Substitutions in a minibinder against a C-type lectin domain-containing protein

The target is a C-type lectin domain-containing protein from Salmoninae.

Target sequence: MHSIIAGKTTNISEKFILSNKTMTWDEGQSYCRQHYTDLASVRNLAESMKIGNIVPKGSWVWIGLFRDWSWSDQSNSSFRYWRSGTPNNRYGNCVSVFDKSGKWADYKCETKHPFCCFSGD

Starting binder sequence: GLEEAQEDLALYQFAAKGLKESVRDQRAKVKKKGKPSDQDLDMLAFLVEVHAEVVQFVAQQRAIVERLEAEEAAQ

Co-folded model of the target and the binder:
Amino acid sequence: MHSIIAGKTTNISEKFILSNKTMTWDEGQSYCRQHYTDLASVRNLAESMKIGNIVPKGSWVWIGLFRDWSWSDQSNSSFRYWRSGTPNNRYGNCVSVFDKSGKWADYKCETKHPFCCFSGD
Amino acid sequence: GLEEAQEDLALYQFAAKGLKESVRDQRAKVKKKGKPSDQDLDMLAFLVEVHAEVVQFVAQQRAIVERLEAEEAAQ
Repeated sequence: MHSIIAGKTTNISEKFILSNKTMTWDEGQSYCRQHYTDLASVRNLAESMKIGNIVPKGSWVWIGLFRDWSWSDQSNSSFRYWRSGTPNNRYGNCVSVFDKSGKWADYKCETKHPFCCFSGD
Repeated sequence: GLEEAQEDLALYQFAAKGLKESVRDQRAKVKKKGKPSDQDLDMLAFLVEVHAEVVQFVAQQRAIVERLEAEEAAQ
């Protein structure tokens, strides 16, 4: 199945959906579970870059990783792509992706960020 | 497969281009401020570091694509 993005192609296997709102991590998780499948898990570099490519410039976007480093969807992925020097926040229990970098950093889960859902259909 | 490797290469190239632009924009921001904040300088260092890293990913992925192209041509 295909659609065109940009006249662009949207492939059903392109599974990352950026929210149009900012929410806490818990609110984003609930939204993704209600409307899609869950907050996004990241299994390799290509997936982190795909998410990075849809993140607004200069923004951090919630993904499904939370402390003690488990994925919201219970994925077994051990892939990590931390910004150098992170995790470094004593109260940073939730994880966001930055912009085109695809790099991750820890933030307080109560911070309001855009968030990335995963859709399995 | 070759098609997947080519798609990853295009993805990394697009990311590298975006990061190059982000570095340029951040340098301009730092230059415009008489006394840039530590956070501004940290962001610049981060963007420069990641841009360099992604450029290396592009080079590595290009080598993978070249090997797969050679293998396909040899069949």

All structures and outcomes described here are predictions, with no binding measurements behind them.

Round 1 changes binder leucine 11 to valine and alanine 15 to arginine, and scores far below the starting baseline. Leu11 had rested against target Ala46, Met49 and Lys50, while Ala15 grazed target Met49, Asn53 and Lys100. The variant cannot be placed reliably. Valine may lack reach, or arginine may crowd a surface already carrying positive charge.

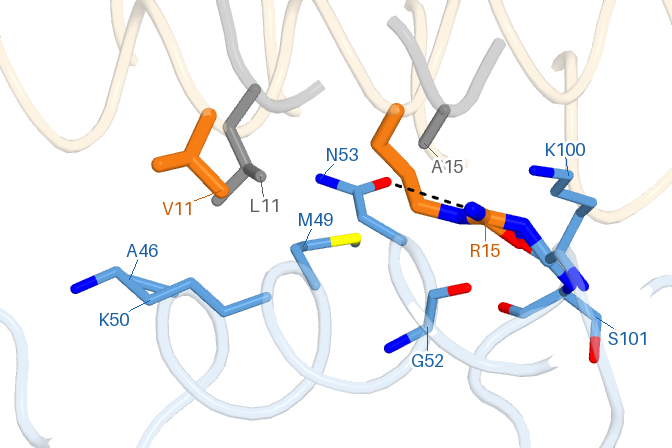
Leucine 11 to valine and alanine 15 to arginine near target Met49, Lys50 and Lys100, with old side chains gray, new ones orange and target residues blue. Here and below, any dashes link polar atoms that lie close in one sampled model; some don't hold up in repeat predictions, and the text doesn't count them.

Round 2 substitutes binder leucine 19 to lysine and glutamate 53 to aspartate. Predicted affinity decreases sharply, and the binding geometry becomes uncertain. Leu19 had contacted target Lys100 and Ser101, where another lysine could be repelled. Glu53 had hydrogen-bonded to target Tyr81 and formed a salt bridge with Lys103, partners the shorter aspartate may miss.

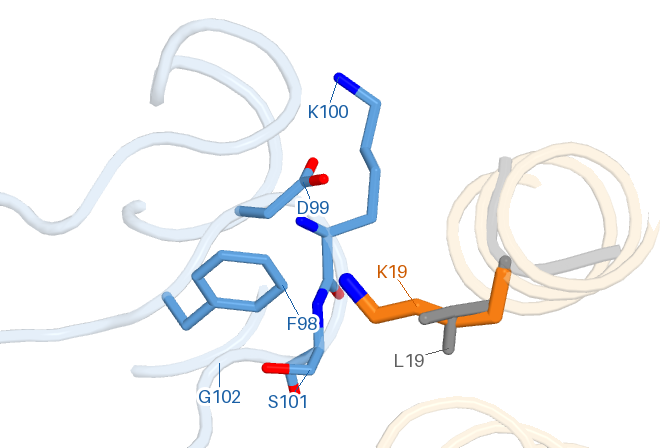
Leucine 19 to lysine, overlaid on the baseline pose, near target Lys100 and Ser101.

In round 3, binder aspartate 25 to glutamate with phenylalanine 46 to histidine is far inferior by the score. Glu25 preserves the salt bridge to target Lys57. Like Phe46, His46 lies against target Arg83 and Phe98, but it trades Lys103 contact for a hydrogen bond to Asp99. Binder Asp42 gains a salt bridge to target Arg83, while Glu53 loses its bond to target Tyr81. The new polar interactions may not compensate for reduced nonpolar packing.

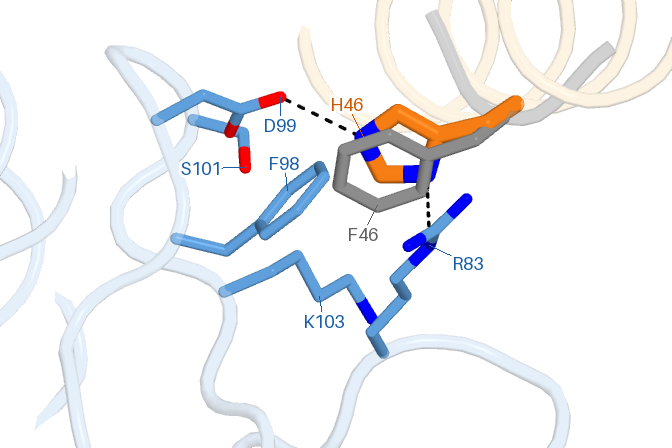
Phenylalanine 46 to histidine near target Arg83, Phe98 and Asp99.

Round 4, binder leucine 11 to alanine and leucine 19 to arginine, scores far below the baseline. No dependable complex emerges. Alanine removes most of the side chain that met target Ala46, Met49 and Lys50, and arginine brings positive charge toward target Lys100. Either could be responsible.

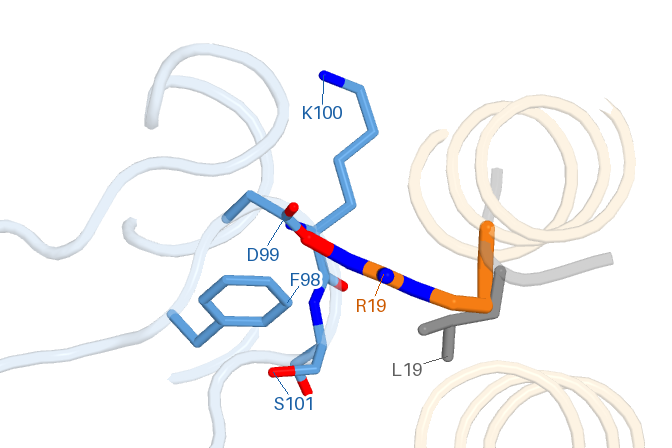
Leucine 19 to arginine beside target Lys100 and Ser101.

Round 5 pairs binder phenylalanine 46 to aspartate with valine 50 to tryptophan, and predicted affinity decreases greatly. Asp46 replaces aromatic packing with a salt bridge to target Arg83. Trp50 keeps valine's contacts with target Ser101 and Lys103 and also reaches Arg83 and Phe98. A neighboring ring and an ion pair apparently do not replace the original packing.

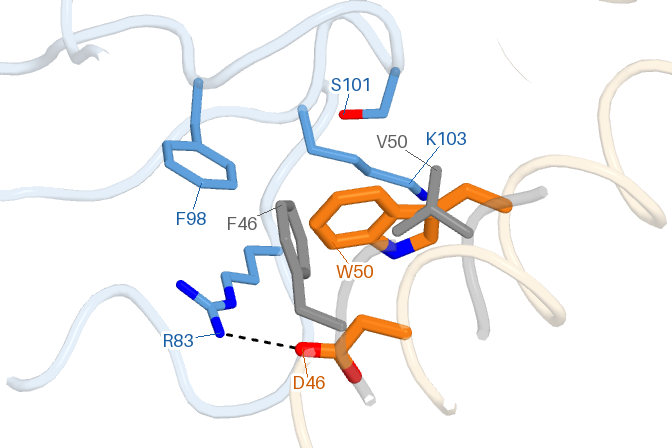
Phenylalanine 46 to aspartate and valine 50 to tryptophan near target Arg83, Phe98 and Lys103.

With binder leucine 11 to phenylalanine and phenylalanine 14 to aspartate, round 6 is greatly inferior by the score. Its placement on the target is unresolved. A rigid ring may fit poorly where leucine met target Met49, and aspartate removes the aromatic surface that covered target Asn53.

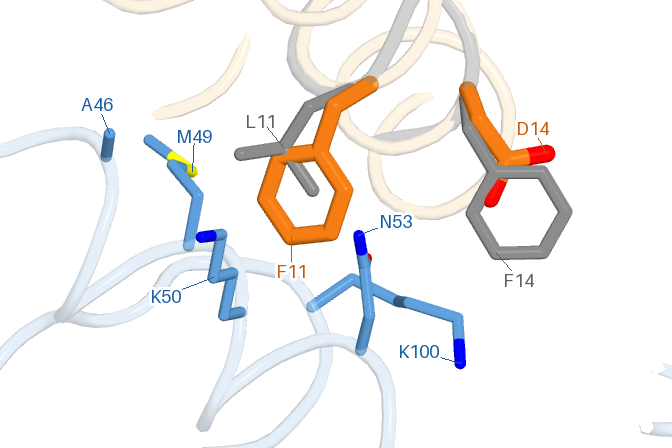
Leucine 11 to phenylalanine and phenylalanine 14 to aspartate, overlaid on the baseline pose, near target Met49 and Asn53.

Round 7 introduces binder phenylalanine 46 to tyrosine and valine 50 to leucine. It scores far below the baseline and yields no trustworthy pose. Both substitutions are conservative, but both add bulk around target Lys103, suggesting that the patch it shares with Phe98 and Ser101 has little spare room.

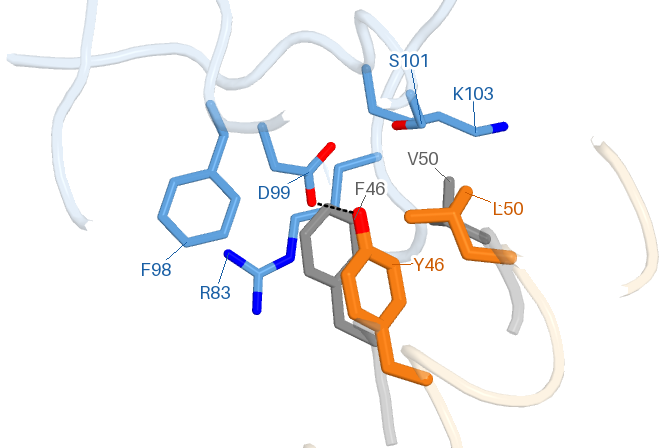
Phenylalanine 46 to tyrosine and valine 50 to leucine near target Phe98, Ser101 and Lys103.

Round 8 tests binder phenylalanine 46 to valine and glutamate 49 to alanine. Predicted affinity decreases steeply, leaving the new contacts undefined. Glu49 had only brushed target Ser84, so losing the ring against target Arg83, Phe98 and Lys103 is a plausible cause, though it is not isolated.

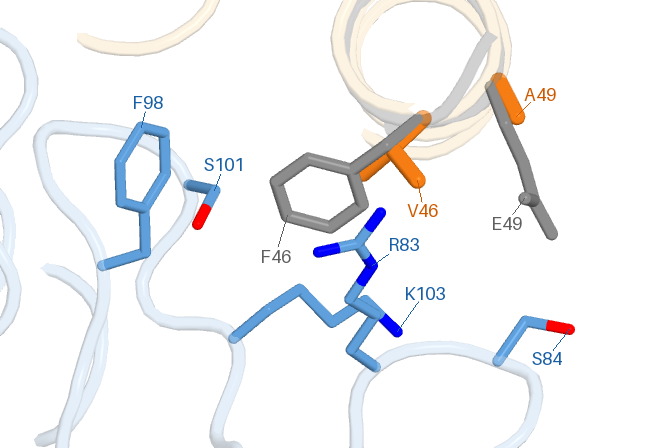
Phenylalanine 46 to valine and glutamate 49 to alanine, overlaid on the baseline pose, near target Arg83, Ser84 and Phe98.

In round 9, binder leucine 19 to glutamine and glutamate 53 to glutamine together score far below the baseline. The model finds no convincing arrangement. Gln19 presents a polar amide where leucine met target Lys100 and Ser101, and Gln53 keeps glutamate's length without the charge that paired with target Lys103. Both differences may matter.

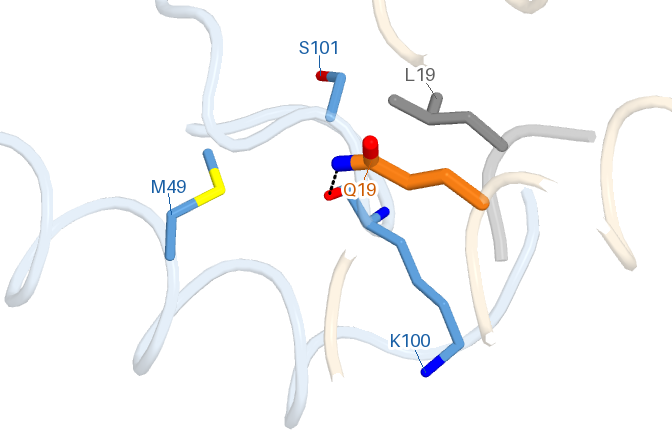
Leucine 19 to glutamine near target Met49, Lys100 and Ser101.

Round 10 combines binder phenylalanine 14 to serine with valine 50 to isoleucine, and is much inferior by the score. Ser14 only skims target Asn53, which the ring had covered, while Ile50 retains target Ser101 and Lys103. Lost packing could explain the decline, but so could extra bulk at position 50.

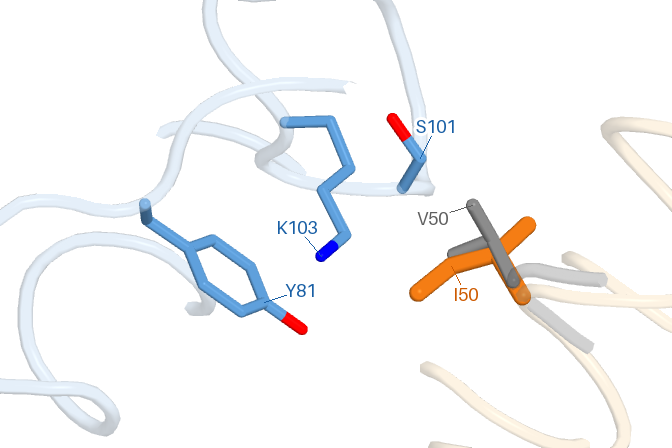
Valine 50 to isoleucine near target Tyr81, Ser101 and Lys103.

Round 11 changes binder glutamine 13 to glutamate and valine 58 to alanine. Predicted affinity increases, and both substitutions enter the baseline. Neither position contacts the target consistently, before or after. Elsewhere, binder Asp42 gains a salt bridge to target Arg83, Phe46 reaches target Trp60, and Leu47 meets target Phe98. The effect seems indirect, perhaps a small shift in how the helices sit.

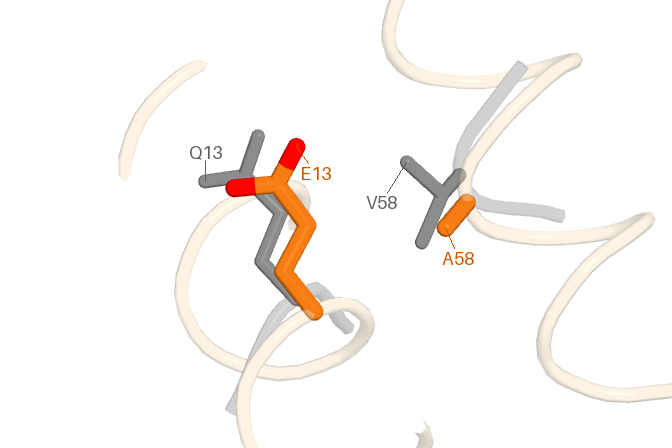
Glutamine 13 to glutamate and valine 58 to alanine, with no target residue close enough to draw.

Round 12, binder phenylalanine 57 to isoleucine and alanine 63 to glutamate, scores about level with the new baseline and is not retained. Ile57 keeps contact with target Leu45 but gives up Tyr81, and binder Tyr12 loses target Leu45. Position 63 stays off the interface. The ring at position 57 appears dispensable.

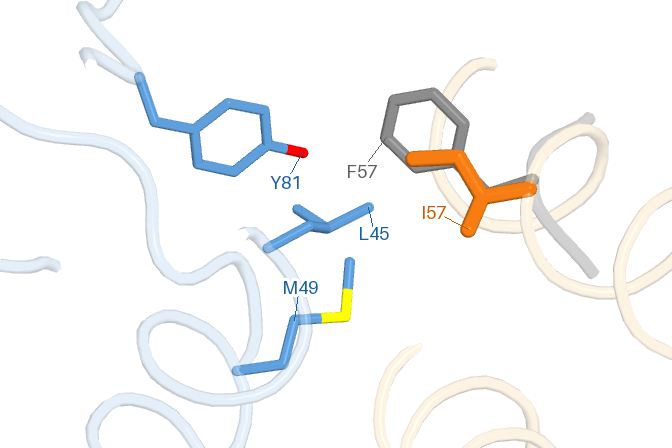
Phenylalanine 57 to isoleucine near target Leu45, Met49 and Tyr81.

For round 13, binder tyrosine 12 to aspartate accompanies leucine 19 to isoleucine. Predicted affinity decreases sharply, with no reliable docking geometry. Aspartate puts a charge where tyrosine covered hydrophobic target Leu45 and Met49. Isoleucine branches closer to the backbone than leucine and may fit less well against target Lys100 and Ser101.

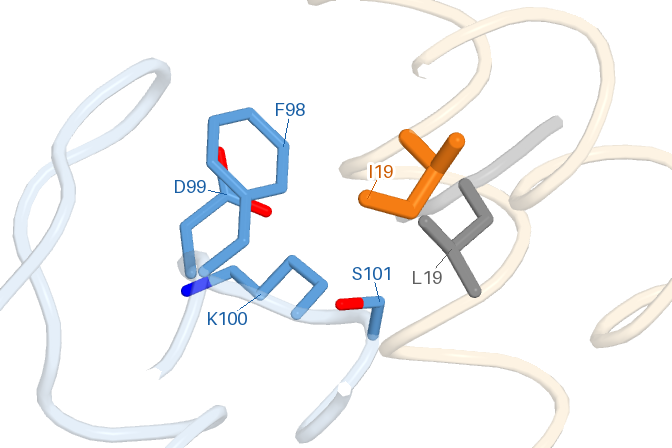
Leucine 19 to isoleucine near target Phe98, Lys100 and Ser101.

Round 14 introduces binder alanine 52 to proline and phenylalanine 57 to isoleucine. The variant is superior by the score and becomes the baseline. Ile57 again keeps target Leu45 and loses Tyr81, but binder Tyr12 now gains target Ala46. Position 52 has no persistent target contact in either form. Since Ile57 brought no gain alongside Glu63, Pro52 may be contributing, perhaps by bending the second helix, although proline usually destabilizes helices.

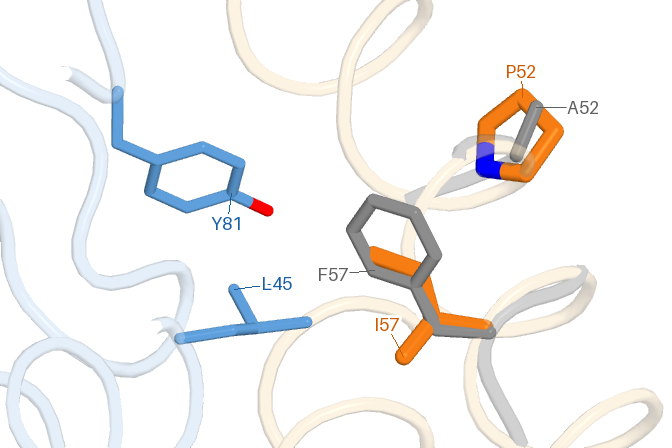
Alanine 52 to proline and phenylalanine 57 to isoleucine, with target Leu45 and Tyr81.

In round 15, binder alanine 15 to aspartate with valine 50 to glutamate scores far below the baseline. The complex is no longer modelled with confidence. Ala15 had nestled against target Lys100, and Val50 against target Ser101 and Lys103. Although lysines might seem to invite acidic partners, their long hydrocarbon stems may be better served here by small nonpolar groups.

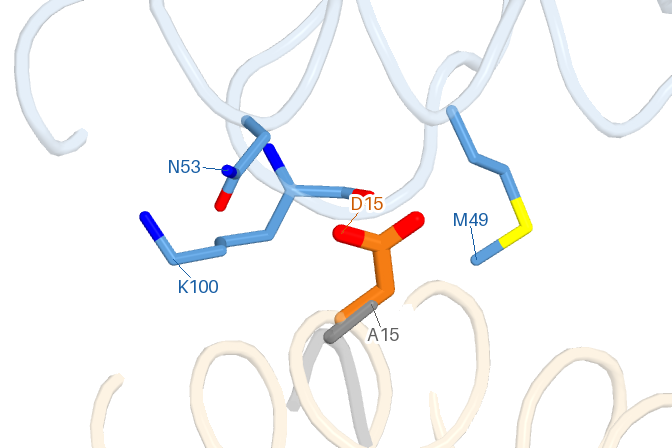
Alanine 15 to aspartate, overlaid on the baseline pose, near target Met49, Asn53 and Lys100.

Round 16 tests binder tyrosine 12 to histidine and valine 54 to isoleucine, and predicted affinity decreases. His12 holds target Leu45 and Met49 but loses Ala46, while Ile54 touches target Met49 as valine did. Binder Leu11 adds a backbone hydrogen bond to target Asn53. The smaller, more polar ring or the bulkier isoleucine may suit this hydrophobic patch less well.

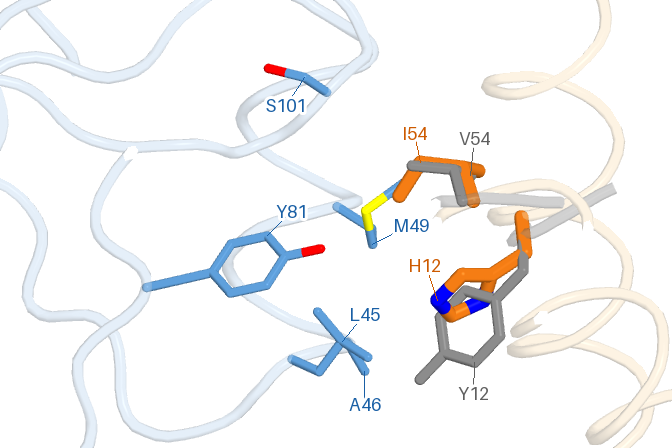
Tyrosine 12 to histidine and valine 54 to isoleucine near target Leu45, Ala46 and Met49.

Round 17 makes the binder substitutions phenylalanine 14 to tryptophan and phenylalanine 46 to leucine. The score is essentially unchanged, and the baseline stands. Trp14 meets target Asn53 and Lys100 more lightly than phenylalanine, while Leu46 keeps target Trp60, Arg83 and Phe98 but not Lys103. Binder Glu49 replaces Asp42 as the salt-bridge partner of target Arg83, and Val50 loses target Lys103. New packing of binder Met43 on target Gly58 and Val54 on target Ser101 may offset the losses.

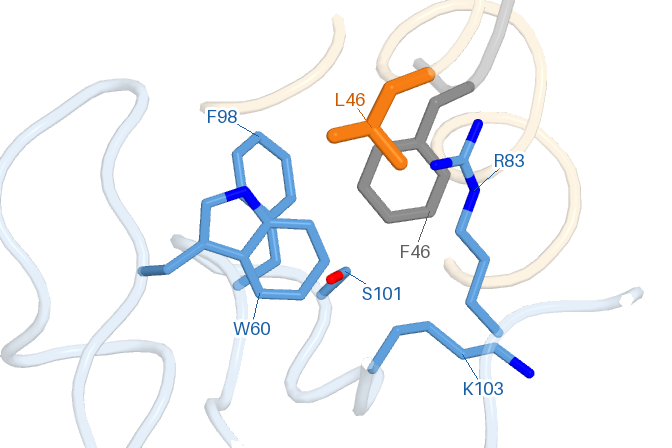
Phenylalanine 46 to leucine near target Trp60, Arg83 and Phe98.

Round 18, binder glutamate 49 to glycine and glutamate 53 to aspartate, is far inferior by the score. Gly49 loses a marginal contact with target Ser84, and Asp53 lacks the salt bridge to target Lys103. Aspartate is probably too short to reach, and glycine may also loosen the helix.

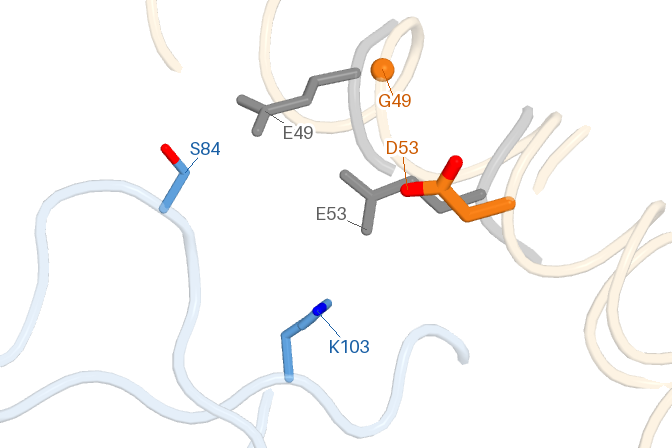
Glutamate 49 to glycine and glutamate 53 to aspartate near target Ser84 and Lys103.

The best design is that of round 14, carrying glutamine 13 to glutamate, alanine 52 to proline, phenylalanine 57 to isoleucine and valine 58 to alanine. It scores far above the starting binder, and its interface is predicted with confidence.

Final binder sequence: GLEEAQEDLALYEFAAKGLKESVRDQRAKVKKKGKPSDQDLDMLAFLVEVHPEVVQIAAQQRAIVERLEAEEAAQ

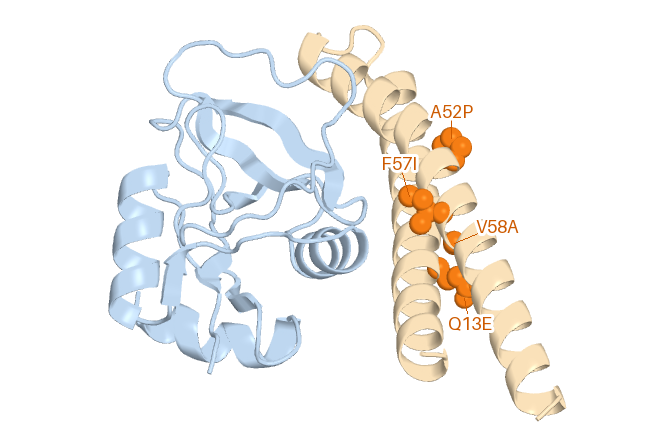
The final complex, with the target pale blue, the binder pale orange and side chains that differ from the start as orange spheres.

The predictions favor a closely fitted, largely nonpolar face supported by salt bridges, though paired substitutions make each positional preference an inference. On the binder's first helix, Leu11 and Tyr12 supply aliphatic and aromatic cover for the target helix around Ala46 and Met49. An aromatic residue at 14, a small one at 15 and leucine at 19 suit the surroundings of target Lys100.

On the second helix, position 46 favors phenylalanine, or possibly leucine, against target Trp60, Arg83 and Phe98, flanked by binder Met43 and Leu47. Valine suits positions 50 and 54, and isoleucine suffices at 57. Binder Glu53 appears to need both length and charge to engage target Lys103, while Asp25 and Asp42 pair with target Lys57 and Arg83, respectively.

Designs score lower when they put charged or more polar groups at the packing positions, resize Leu11, enlarge Val50 or shorten Glu53. The predicted gains come from variants that preserve this core and alter positions at its edge or away from the target.